# Shaping a minibinder against a polyketide cyclase

The target is a polyketide cyclase from an Anaerolineaceae bacterium, or possibly one domain of it. Its binding site spans strands, adjoining loops and a hydrophobic helical patch.

Target sequence: MGELQMIKFDYQFTTSASPQEVFDLFTNPTKGPEWRESAVSAEWTSDPPHGVGSTIKSLDKILGREIANTQEVTAWDPPTKNGFKGASGPMSFELTATFEAHDNGTKATITVQAESGGLFKIAENLFAKQMEKQVVADMAGLKRVLES

Starting 94-residue minibinder: SELSEEEEAYNREQLALGLIDALIEEAIEDLDLDEEITDEDELVERMKNADSDKYDEVKEAVMEQLGLDEDEAEEWIRKNAVRVYQEVREERRR

Backbone model:
Amino acid sequence: MGELQMIKFDYQFTTSASPQEVFDLFTNPTKGPEWRESAVSAEWTSDPPHGVGSTIKSLDKILGREIANTQEVTAWDPPTKNGFKGASGPMSFELTATFEAHDNGTKATITVQAESGGLFKIAENLFAKQMEKQVVADMAGLKRVLES
Amino acid sequence: SELSEEEEAYNREQLALGLIDALIEEAIEDLDLDEEITDEDELVERMKNADSDKYDEVKEAVMEQLGLDEDEAEEWIRKNAVRVYQEVREERRR
């Protein structure tokens, strides 16, 4: 106790969709429920044009419970890069996504860094495991939508 | 953008319920899903018997999240465990 815990993981996938197509779907919060099973709702809370500093409010399922979260865009370089930071339950996180042209489609790389807001270690482990599983499932959903 | 104080309090309660969900998911490995437990004390004892260290850690997290002392957290877990258990059973039966 007394030290912040940092959790880091990466995930990569490929899709036949172009980088612009991936970027557009990934970054539109109102489309989130179409591909993320944990996404109940999400909307911009800042005015367009959207970019670094834009804000989002969302309702997401975490450990079977609906949790309200906020996010702020930290990188916006269409079609190749998006980033945002926010909360996922007691965890604060930052996510960076890159979309590189690859074999007439896209290679996507998702990097997540997260740290707890003071929960005991078992609670941190449970939330970290859930977050990693959810990112993997979300990316499978994104790929499915892009390729349908 | 920031969550309101009311939204933050709602989130803390929901996260505490999620921790109970996780304990029940572990305890269910020892439970017959065809057998329904409706007694709060029996369910809590099963959760403790499945993994008492994890139970204690979740109790401490509930104390911190909800600003409860140990006795209050025990009571809160006891009152909410059966409801969360029923939700877990319903999800698994689908």
């Amino acid at each position: 106790m007394g030290e912040l815990q940092m959790i880091k993981f990466d995930y990569q996938f490929t899709t036949s969709a172009s980088p612009q197509e991936v970027f557009d779907l990934f970054t539109n919060p109102t489309k989130g429920p179409e591909w993320r099973e944990s996404a109940v709702s999400a909307e911009w809370t800042s005015d367009p044009p959207h970019g670094v500093g834009s804000t989002i409010k969302s309702l997401d399922k975490i450990l079977g419970r609906e949790i309200a979260n906020t996010q702020e865009v930290t990188a916006w370089d269409p079609p190749t890069k998006n980033g945002f930071k926010g909360a996922s339950g007691p965890m604060s996180f930052e996510l960076t996504a890159t979309f590189e042209a690859h074999d007439n489609g896209t290679k996507a790389t998702i990097t997540v860094q997260a740290e707890s807001g003071g929960l005991f270690k078992i609670a941190e482990n449970l939330f970290a495991k859930q977050m990693e599983k959810q990112v993997v499932a979300d990316m499978a959903g994104l790929k499915r939508v892009l390729e349908s | 953008s920031e969550l309101s104080e009311e939204e933050e309090a709602y989130n803390r309660e929901q996260l505490a319920l999620g921790l109970i969900d996780a304990l029940i998911e572990e305890a269910i490995e020892d439970l017959d899903l065809d057998e329904e437990i409706t007694d709060e004390d029996e369910l809590v004892e099963r959760m403790k018997n499945a993994d008492s260290d994890k139970y204690d850690e979740v109790k401490e997290a509930v104390m911190e999240q909800l600003g409860l002392d140990e006795d209050e957290a025990e009571e809160w877990i006891r009152k909410n465990a059966v409801r969360v258990y029923q939700e877990v059973r319903e999800e698994r039966r689908r």

At the start, the binder's N-terminal loop and helix 1 lie along the target's strands, with helix 1 also reaching target Pro90, Leu126 and Phe127. Binder helix 3 meets target Leu119 and Ile122, while helix 4 approaches target Arg65.

All structures and outcomes here are computed predictions, untested by experiment. Each mutant carries substitutions in the binder and is compared with the incumbent, the best design so far.

## 1. Leu15Thr and Glu87Arg

What happens with Leu15Thr in helix 1 and Glu87Arg in helix 4?

The mutant ranks far lower than the starting design. The smaller, polar threonine keeps target Pro90 and Phe127 but loses Ile67 and Gly89. Reversing the charge at position 87 removes a salt bridge to target Arg65, although binder Asp21 forms a new one there. Either substitution could be responsible.

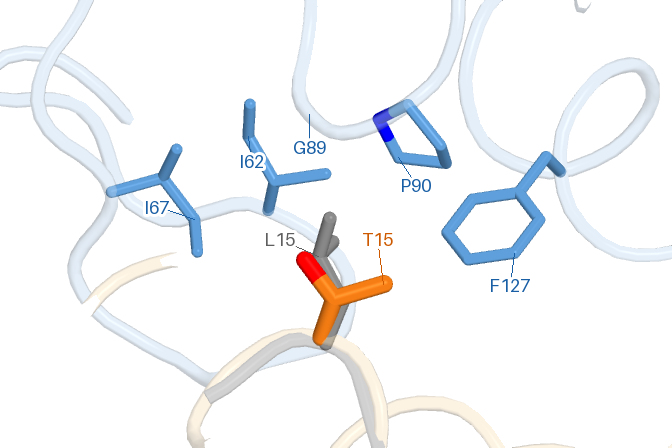
Leu15Thr near target Ile67, Pro90 and Phe127, with the old side chain gray, the new one orange and target residues blue. Each close-up shows one of several predicted models, with close polar atoms joined by dashes; the text counts only contacts that most of the models share.

## 2. Tyr10His and Leu15Val

How do Tyr10His and Leu15Val, both in helix 1, fare?

Computed binding is essentially unchanged, so the starting design stays. Histidine loses the tyrosine's hydrogen bond to the backbone of target Glu66, and valine retains only target Phe127 among the leucine's partners. Position 15 apparently tolerates reduced packing, suggesting that the previous mutant suffers more from threonine's polarity or the charge reversal.

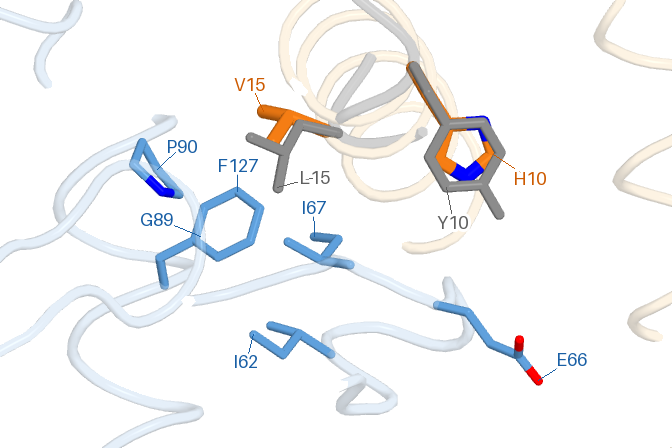
Leu15Val and Tyr10His with target Glu66, Ile67, Pro90 and Phe127.

## 3. Asn11Gln and Arg83Lys

What follows from Asn11Gln in helix 1 and Arg83Lys in helix 4?

Computed binding drops sharply. Binder Asn11 rests against target Ile67 and Ala68 and hydrogen-bonds to the latter's backbone, whereas glutamine, one methylene longer, only grazes them. Binder Leu3 and Glu7 also lose their strand contacts. Lysine at 83 removes a close approach of like charges at target Arg65, so the amide's fit seems the likelier problem.

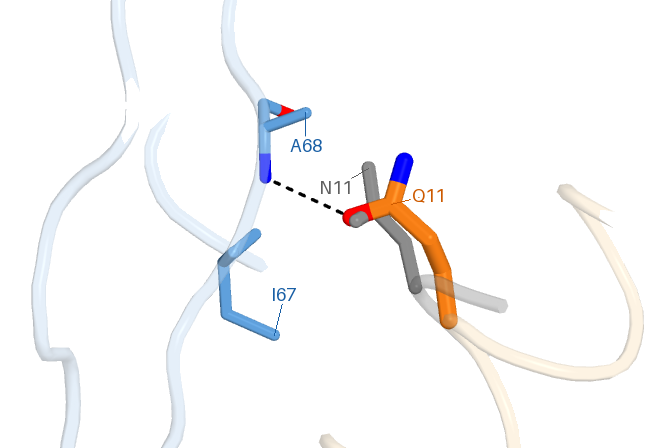
Asn11Gln beside target Ile67 and Ala68.

## 4. Tyr10Lys and Glu64Leu

Where does a mutant with Tyr10Lys in helix 1 and Glu64Leu in helix 3 rank?

It ranks higher and becomes the incumbent. Glutamate at 64 hardly reaches target Leu119, while leucine settles against target Ile122, plausibly a better match for this nonpolar patch. Lysine at 10 gives up the backbone hydrogen bond and finds no lasting partner. Elsewhere, binder Leu3 gains target Ser88, and binder Arg12 gains target Pro90. Neither substitution can be credited alone.

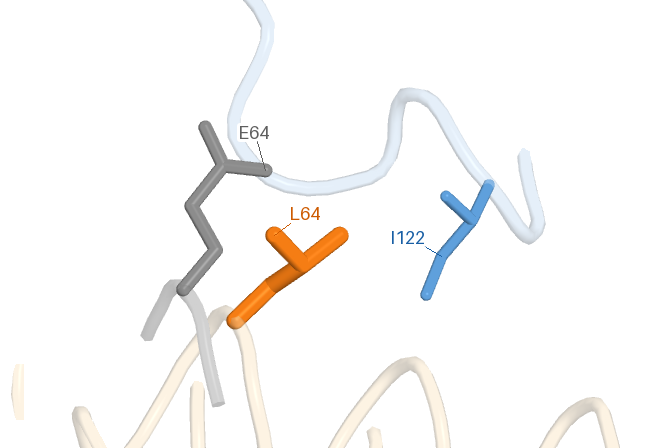
Glu64Leu beside target Ile122, with the old binder superimposed on the new pose.

## 5. Leu3Arg and Glu57Ile

What is the effect of Leu3Arg in the N-terminal loop with Glu57Ile in helix 3?

This pair ranks far lower. In the incumbent, binder Leu3 lies against target Ala68, Asn69, Thr70 and Ser88, while binder Glu57 only skims the target. The mutant cannot be placed reliably, so its contacts are unknown. A long, charged arginine may fit the leucine's site poorly, but that is conjecture.

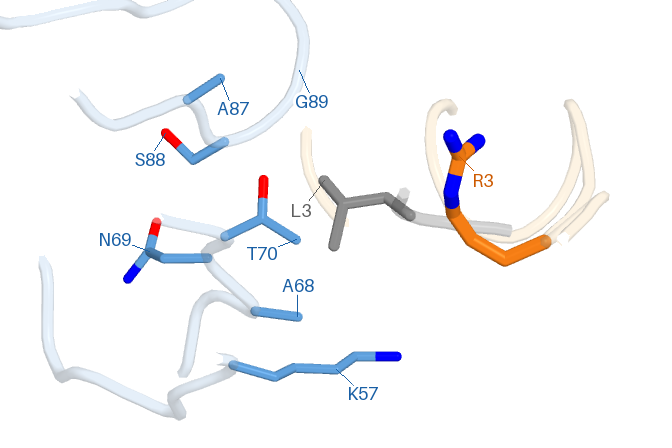
Leu3Arg near target Ala68, Asn69, Thr70 and Ser88, with the mutant superimposed on the earlier design's pose.

## 6. Glu7Asn and Leu64Phe

Which way does computed binding move with Glu7Asn in helix 1 and Leu64Phe in helix 3?

It goes down steeply. Neutral asparagine cannot keep the glutamate's salt bridge to target Lys57, and phenylalanine loses the leucine's contact with target Ile122. Both losses may matter, and hydrophobicity alone does not seem to secure contact at position 64.

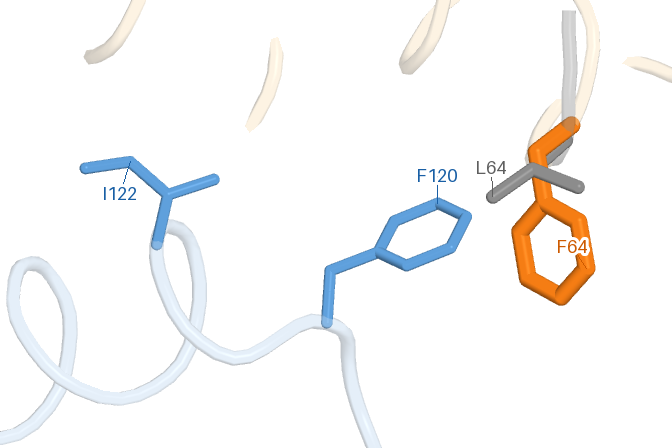
Leu64Phe with target Phe120 and Ile122.

## 7. Leu17Lys and Leu64Ile

How does Leu17Lys in helix 1, paired with Leu64Ile in helix 3, compare with the incumbent?

The mutant ranks lower. Lysine still lies against target Arg65, as leucine does, but brings a positive charge beside another. Isoleucine at 64 fails to hold target Ile122, perhaps because branching nearer the backbone alters its reach.

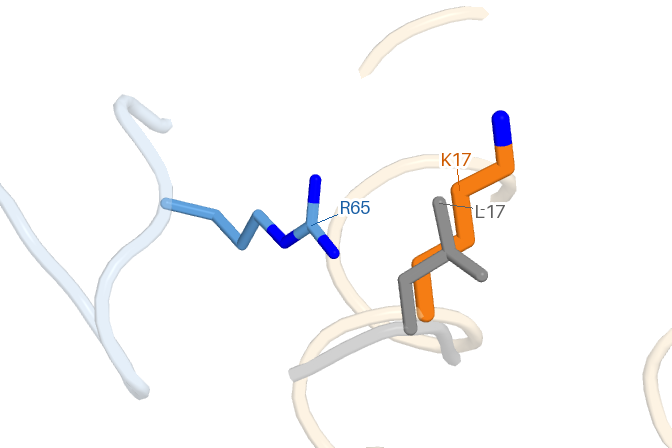
Leu17Lys next to target Arg65.

## 8. Glu8Leu and Asp21Arg

What do Glu8Leu and Asp21Arg do in helix 1?

Computed binding goes up, and both are carried forward. Leucine at 8 lightly brushes target Ser88 and Gly89, where glutamate has no stable contact. Arginine at 21 trades a salt bridge with target Arg65 for packing against target Gly64, while binder Glu87 regains its own bridge to that arginine. The benefit may come from this rearrangement as much as from either side chain.

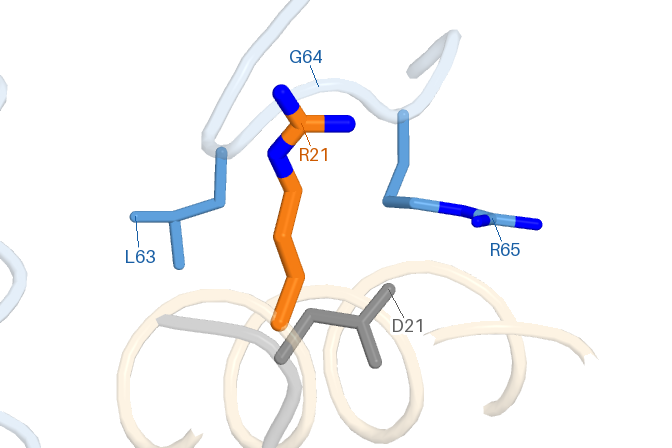
Asp21Arg beside target Leu63, Gly64 and Arg65.

## 9. Leu3Tyr and Leu64Ser

How does the design respond to Leu3Tyr in the loop and Leu64Ser in helix 3?

It ranks much lower. Tyrosine adds hydrogen bonds to the backbone of target Ser58 and Asn69 and presses against target Lys57. However, binder Glu7 loses its salt bridge to that lysine, and binder Asn11 loses the incumbent's hydrogen bond to the backbone of target Ser88. Small, polar serine at 64 gives up packing against target Phe120. The new bonds apparently cannot offset these losses.

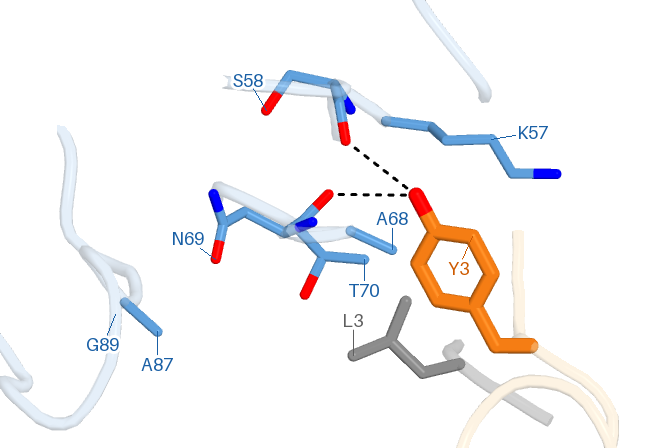
Leu3Tyr among target Lys57, Ser58, Ala68, Asn69 and Thr70.

## 10. Asn11Glu and Leu19Phe

What comes of Asn11Glu and Leu19Phe in helix 1?

Computed binding falls a long way, and no dependable pose emerges. In the incumbent, binder Asn11 bonds to the backbone of target Ala68 and Ser88, and binder Leu19 touches target Ala123 and Phe127. Glutamate lacks the amide's hydrogen-bond donor and phenylalanine adds bulk, but no contacts are available to confirm either explanation.

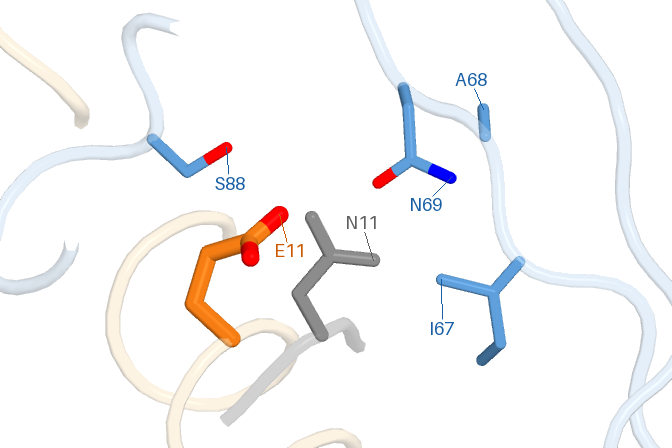
Asn11Glu with target Ile67, Ala68, Asn69 and Ser88.

## 11. Ser1Ala and Glu7His

Where do Ser1Ala at the N-terminus and Glu7His in helix 1 leave the design?

They leave it ranked far below the incumbent. Alanine gains packing against target Thr45, but histidine forfeits the salt bridge to target Lys57. Binder Leu3 and Asn11 both let go of target Ser88, hinting that the bridge helps position this end of the binder.

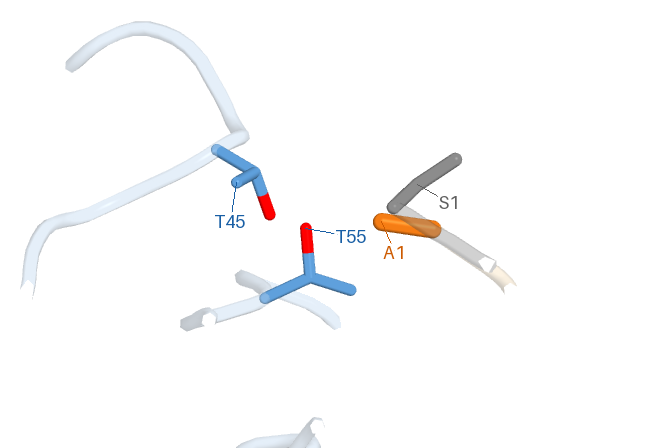
Ser1Ala near target Thr45 and Thr55.

## 12. Leu3Val and Leu15Met

What results from Leu3Val in the loop and Leu15Met in helix 1?

The result is a large decline in computed binding. The shorter valine touches target Asn69 in place of Ala68, Thr70 and Ser88. Methionine keeps target Pro90 and Phe127 but swaps Ile67 for Ser88, to which binder Asn11 no longer bonds. Both substitutions remain hydrophobic, so shape is the probable issue.

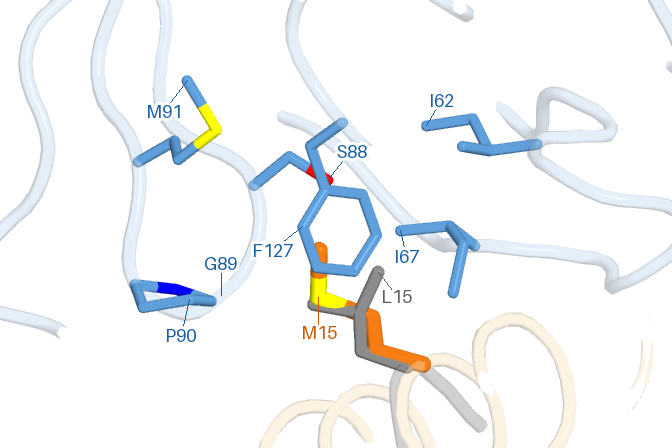
Leu15Met among target Ile67, Ser88, Pro90 and Phe127.

## 13. Gln14Glu and Gln65Leu

How do Gln14Glu in helix 1 and Gln65Leu in helix 3 affect the ranking?

The mutant ranks higher and takes over as incumbent. Glutamate at 14 replaces a hydrogen bond to target Arg65 with a salt bridge while preserving the packing. Binder Leu65 meets the same target residues as the glutamine, Pro90 and Leu119, with a nonpolar surface. Each plausibly suits its existing partners better, though their contributions cannot be separated.

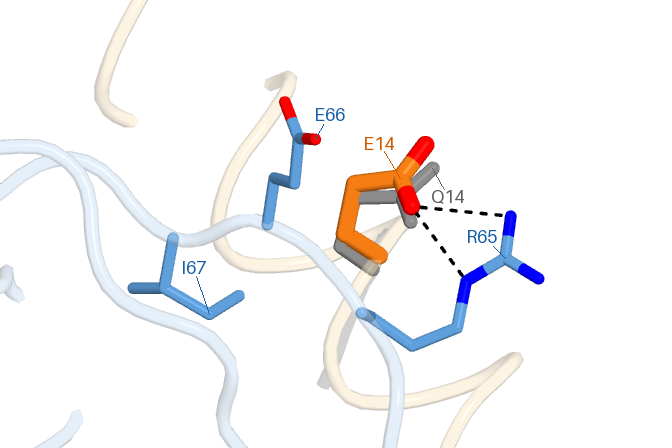
Gln14Glu beside target Arg65, Glu66 and Ile67.

## 14. Leu3Trp and Leu8Ala

What happens when Leu3Trp in the loop accompanies Leu8Ala in helix 1?

Computed binding goes down sharply. Tryptophan hydrogen-bonds to target Thr70 but loses target Ser88, and alanine gives up the light touch on target Ser88 and Gly89. Binder Asn11 also loses its bond to that serine. As with tyrosine, a large ring at position 3 may unsettle its neighbours.

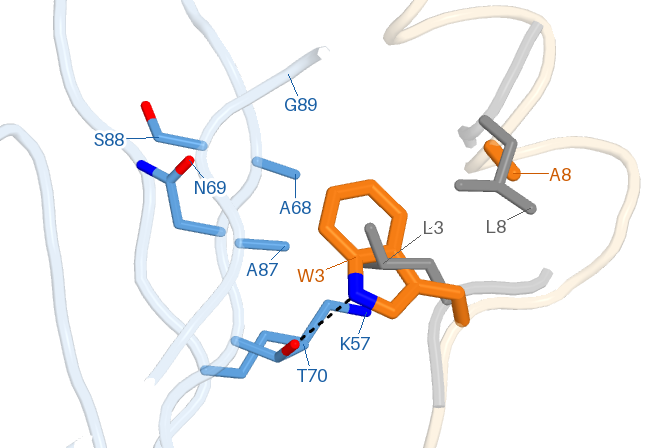
Leu3Trp and Leu8Ala with target Ala68, Asn69, Thr70, Ser88 and Gly89.

## 15. Glu57Lys and Glu60Thr

How does helix 3 take Glu57Lys and Glu60Thr?

The design ranks lower. Lysine at 57 loses a marginal contact with target Ile122 and Ala123, and threonine at 60 scarcely reaches the isoleucine that the longer glutamate rests against. These small contact changes do not clearly explain the result.

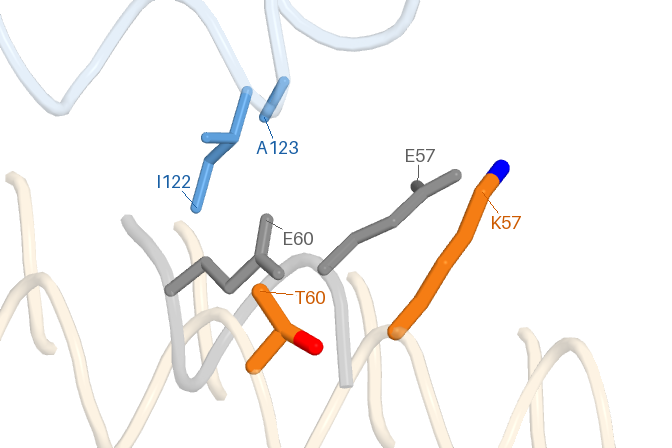
Glu60Thr and Glu57Lys near target Ile122 and Ala123.

## 16. Leu3Val and Glu60Ile

What does Leu3Val in the loop do alongside Glu60Ile in helix 3?

Together they rank far lower. Isoleucine maintains contact with target Ile122, but valine loses target Thr70 and Ser88, and binder Asn11 again loses its bond to the serine. Two large declines with different partners cast suspicion on Leu3Val without isolating it.

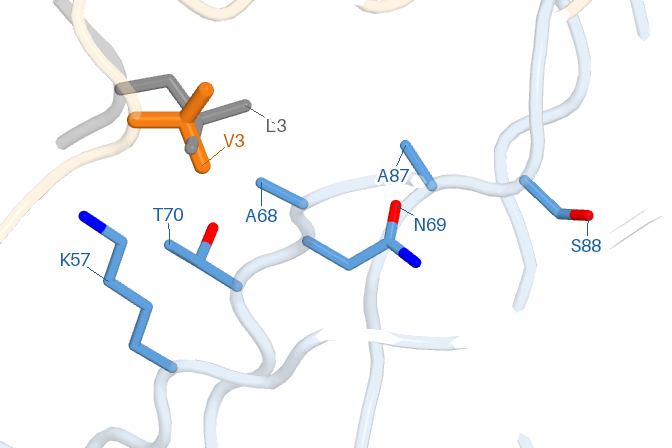
Leu3Val near target Ala68, Asn69, Thr70 and Ser88.

## 17. Glu7Val and Glu57Met

How does computed binding respond to Glu7Val in helix 1 and Glu57Met in helix 3?

It goes down. Methionine makes fuller contact with target Ile122 than glutamate does, but valine cannot pair with target Lys57, and binder Leu3 and Asn11 both lose target Ser88. The added packing seems insufficient to compensate.

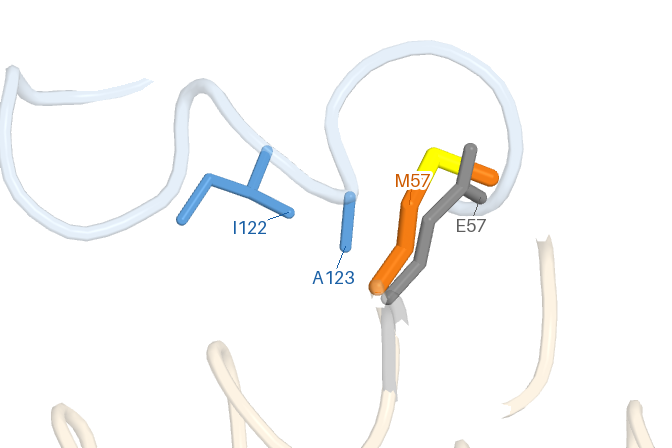
Glu57Met beside target Ile122 and Ala123.

## What this target wants from a binder

The best design is mutant 13, which ranks far higher than the start and carries Glu8Leu, Tyr10Lys, Gln14Glu, Asp21Arg, Glu64Leu and Gln65Leu. Its interface is predicted with confidence.

Final sequence: SELSEEELAKNREELALGLIRALIEEAIEDLDLDEEITDEDELVERMKNADSDKYDEVKEAVMLLLGLDEDEAEEWIRKNAVRVYQEVREERRR

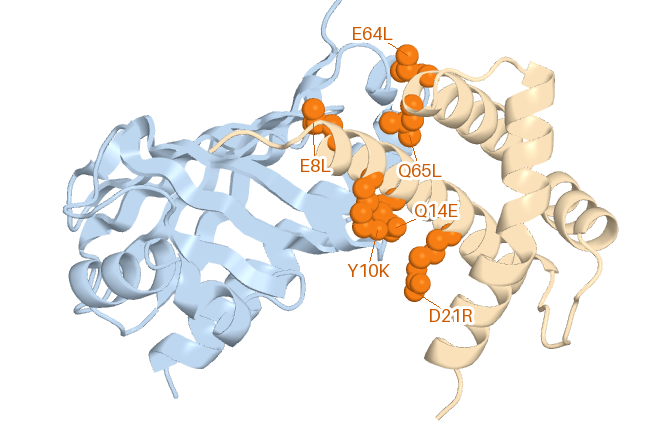
The final complex, with the target pale blue, the binder pale orange and side chains that differ from the start as orange spheres.

Because substitutions come in pairs, preferences at single positions are inferences. Along the strands, the predictions favor keeping binder Leu3 against target Ala68, Thr70 and Ser88, binder Glu7 paired with target Lys57, and the short amide of binder Asn11 bonded to the backbone of target Ala68 and Ser88.

Around target Arg65, they favor glutamates at binder positions 14 and 87 and leucine at 17, with binder Arg21 against target Gly64. On the hydrophobic surface, they favor nonpolar side chains: binder Leu15 against target Ile67 and Pro90, though valine appears tolerated, and binder Leu19 against target Leu126 and Phe127. Binder Leu64 and Leu65 together cover target Pro90, Leu119 and Ile122.

The predictions argue against aromatic, charged or shorter residues at binder position 3, removing the acid at 7, lengthening the side chain at 11, placing positive charge at 17 or 87, and replacing leucine at 64 with phenylalanine, isoleucine or serine. A new contact appears to be worth little when it comes at the expense of the network formed by binder Leu3, Glu7 and Asn11.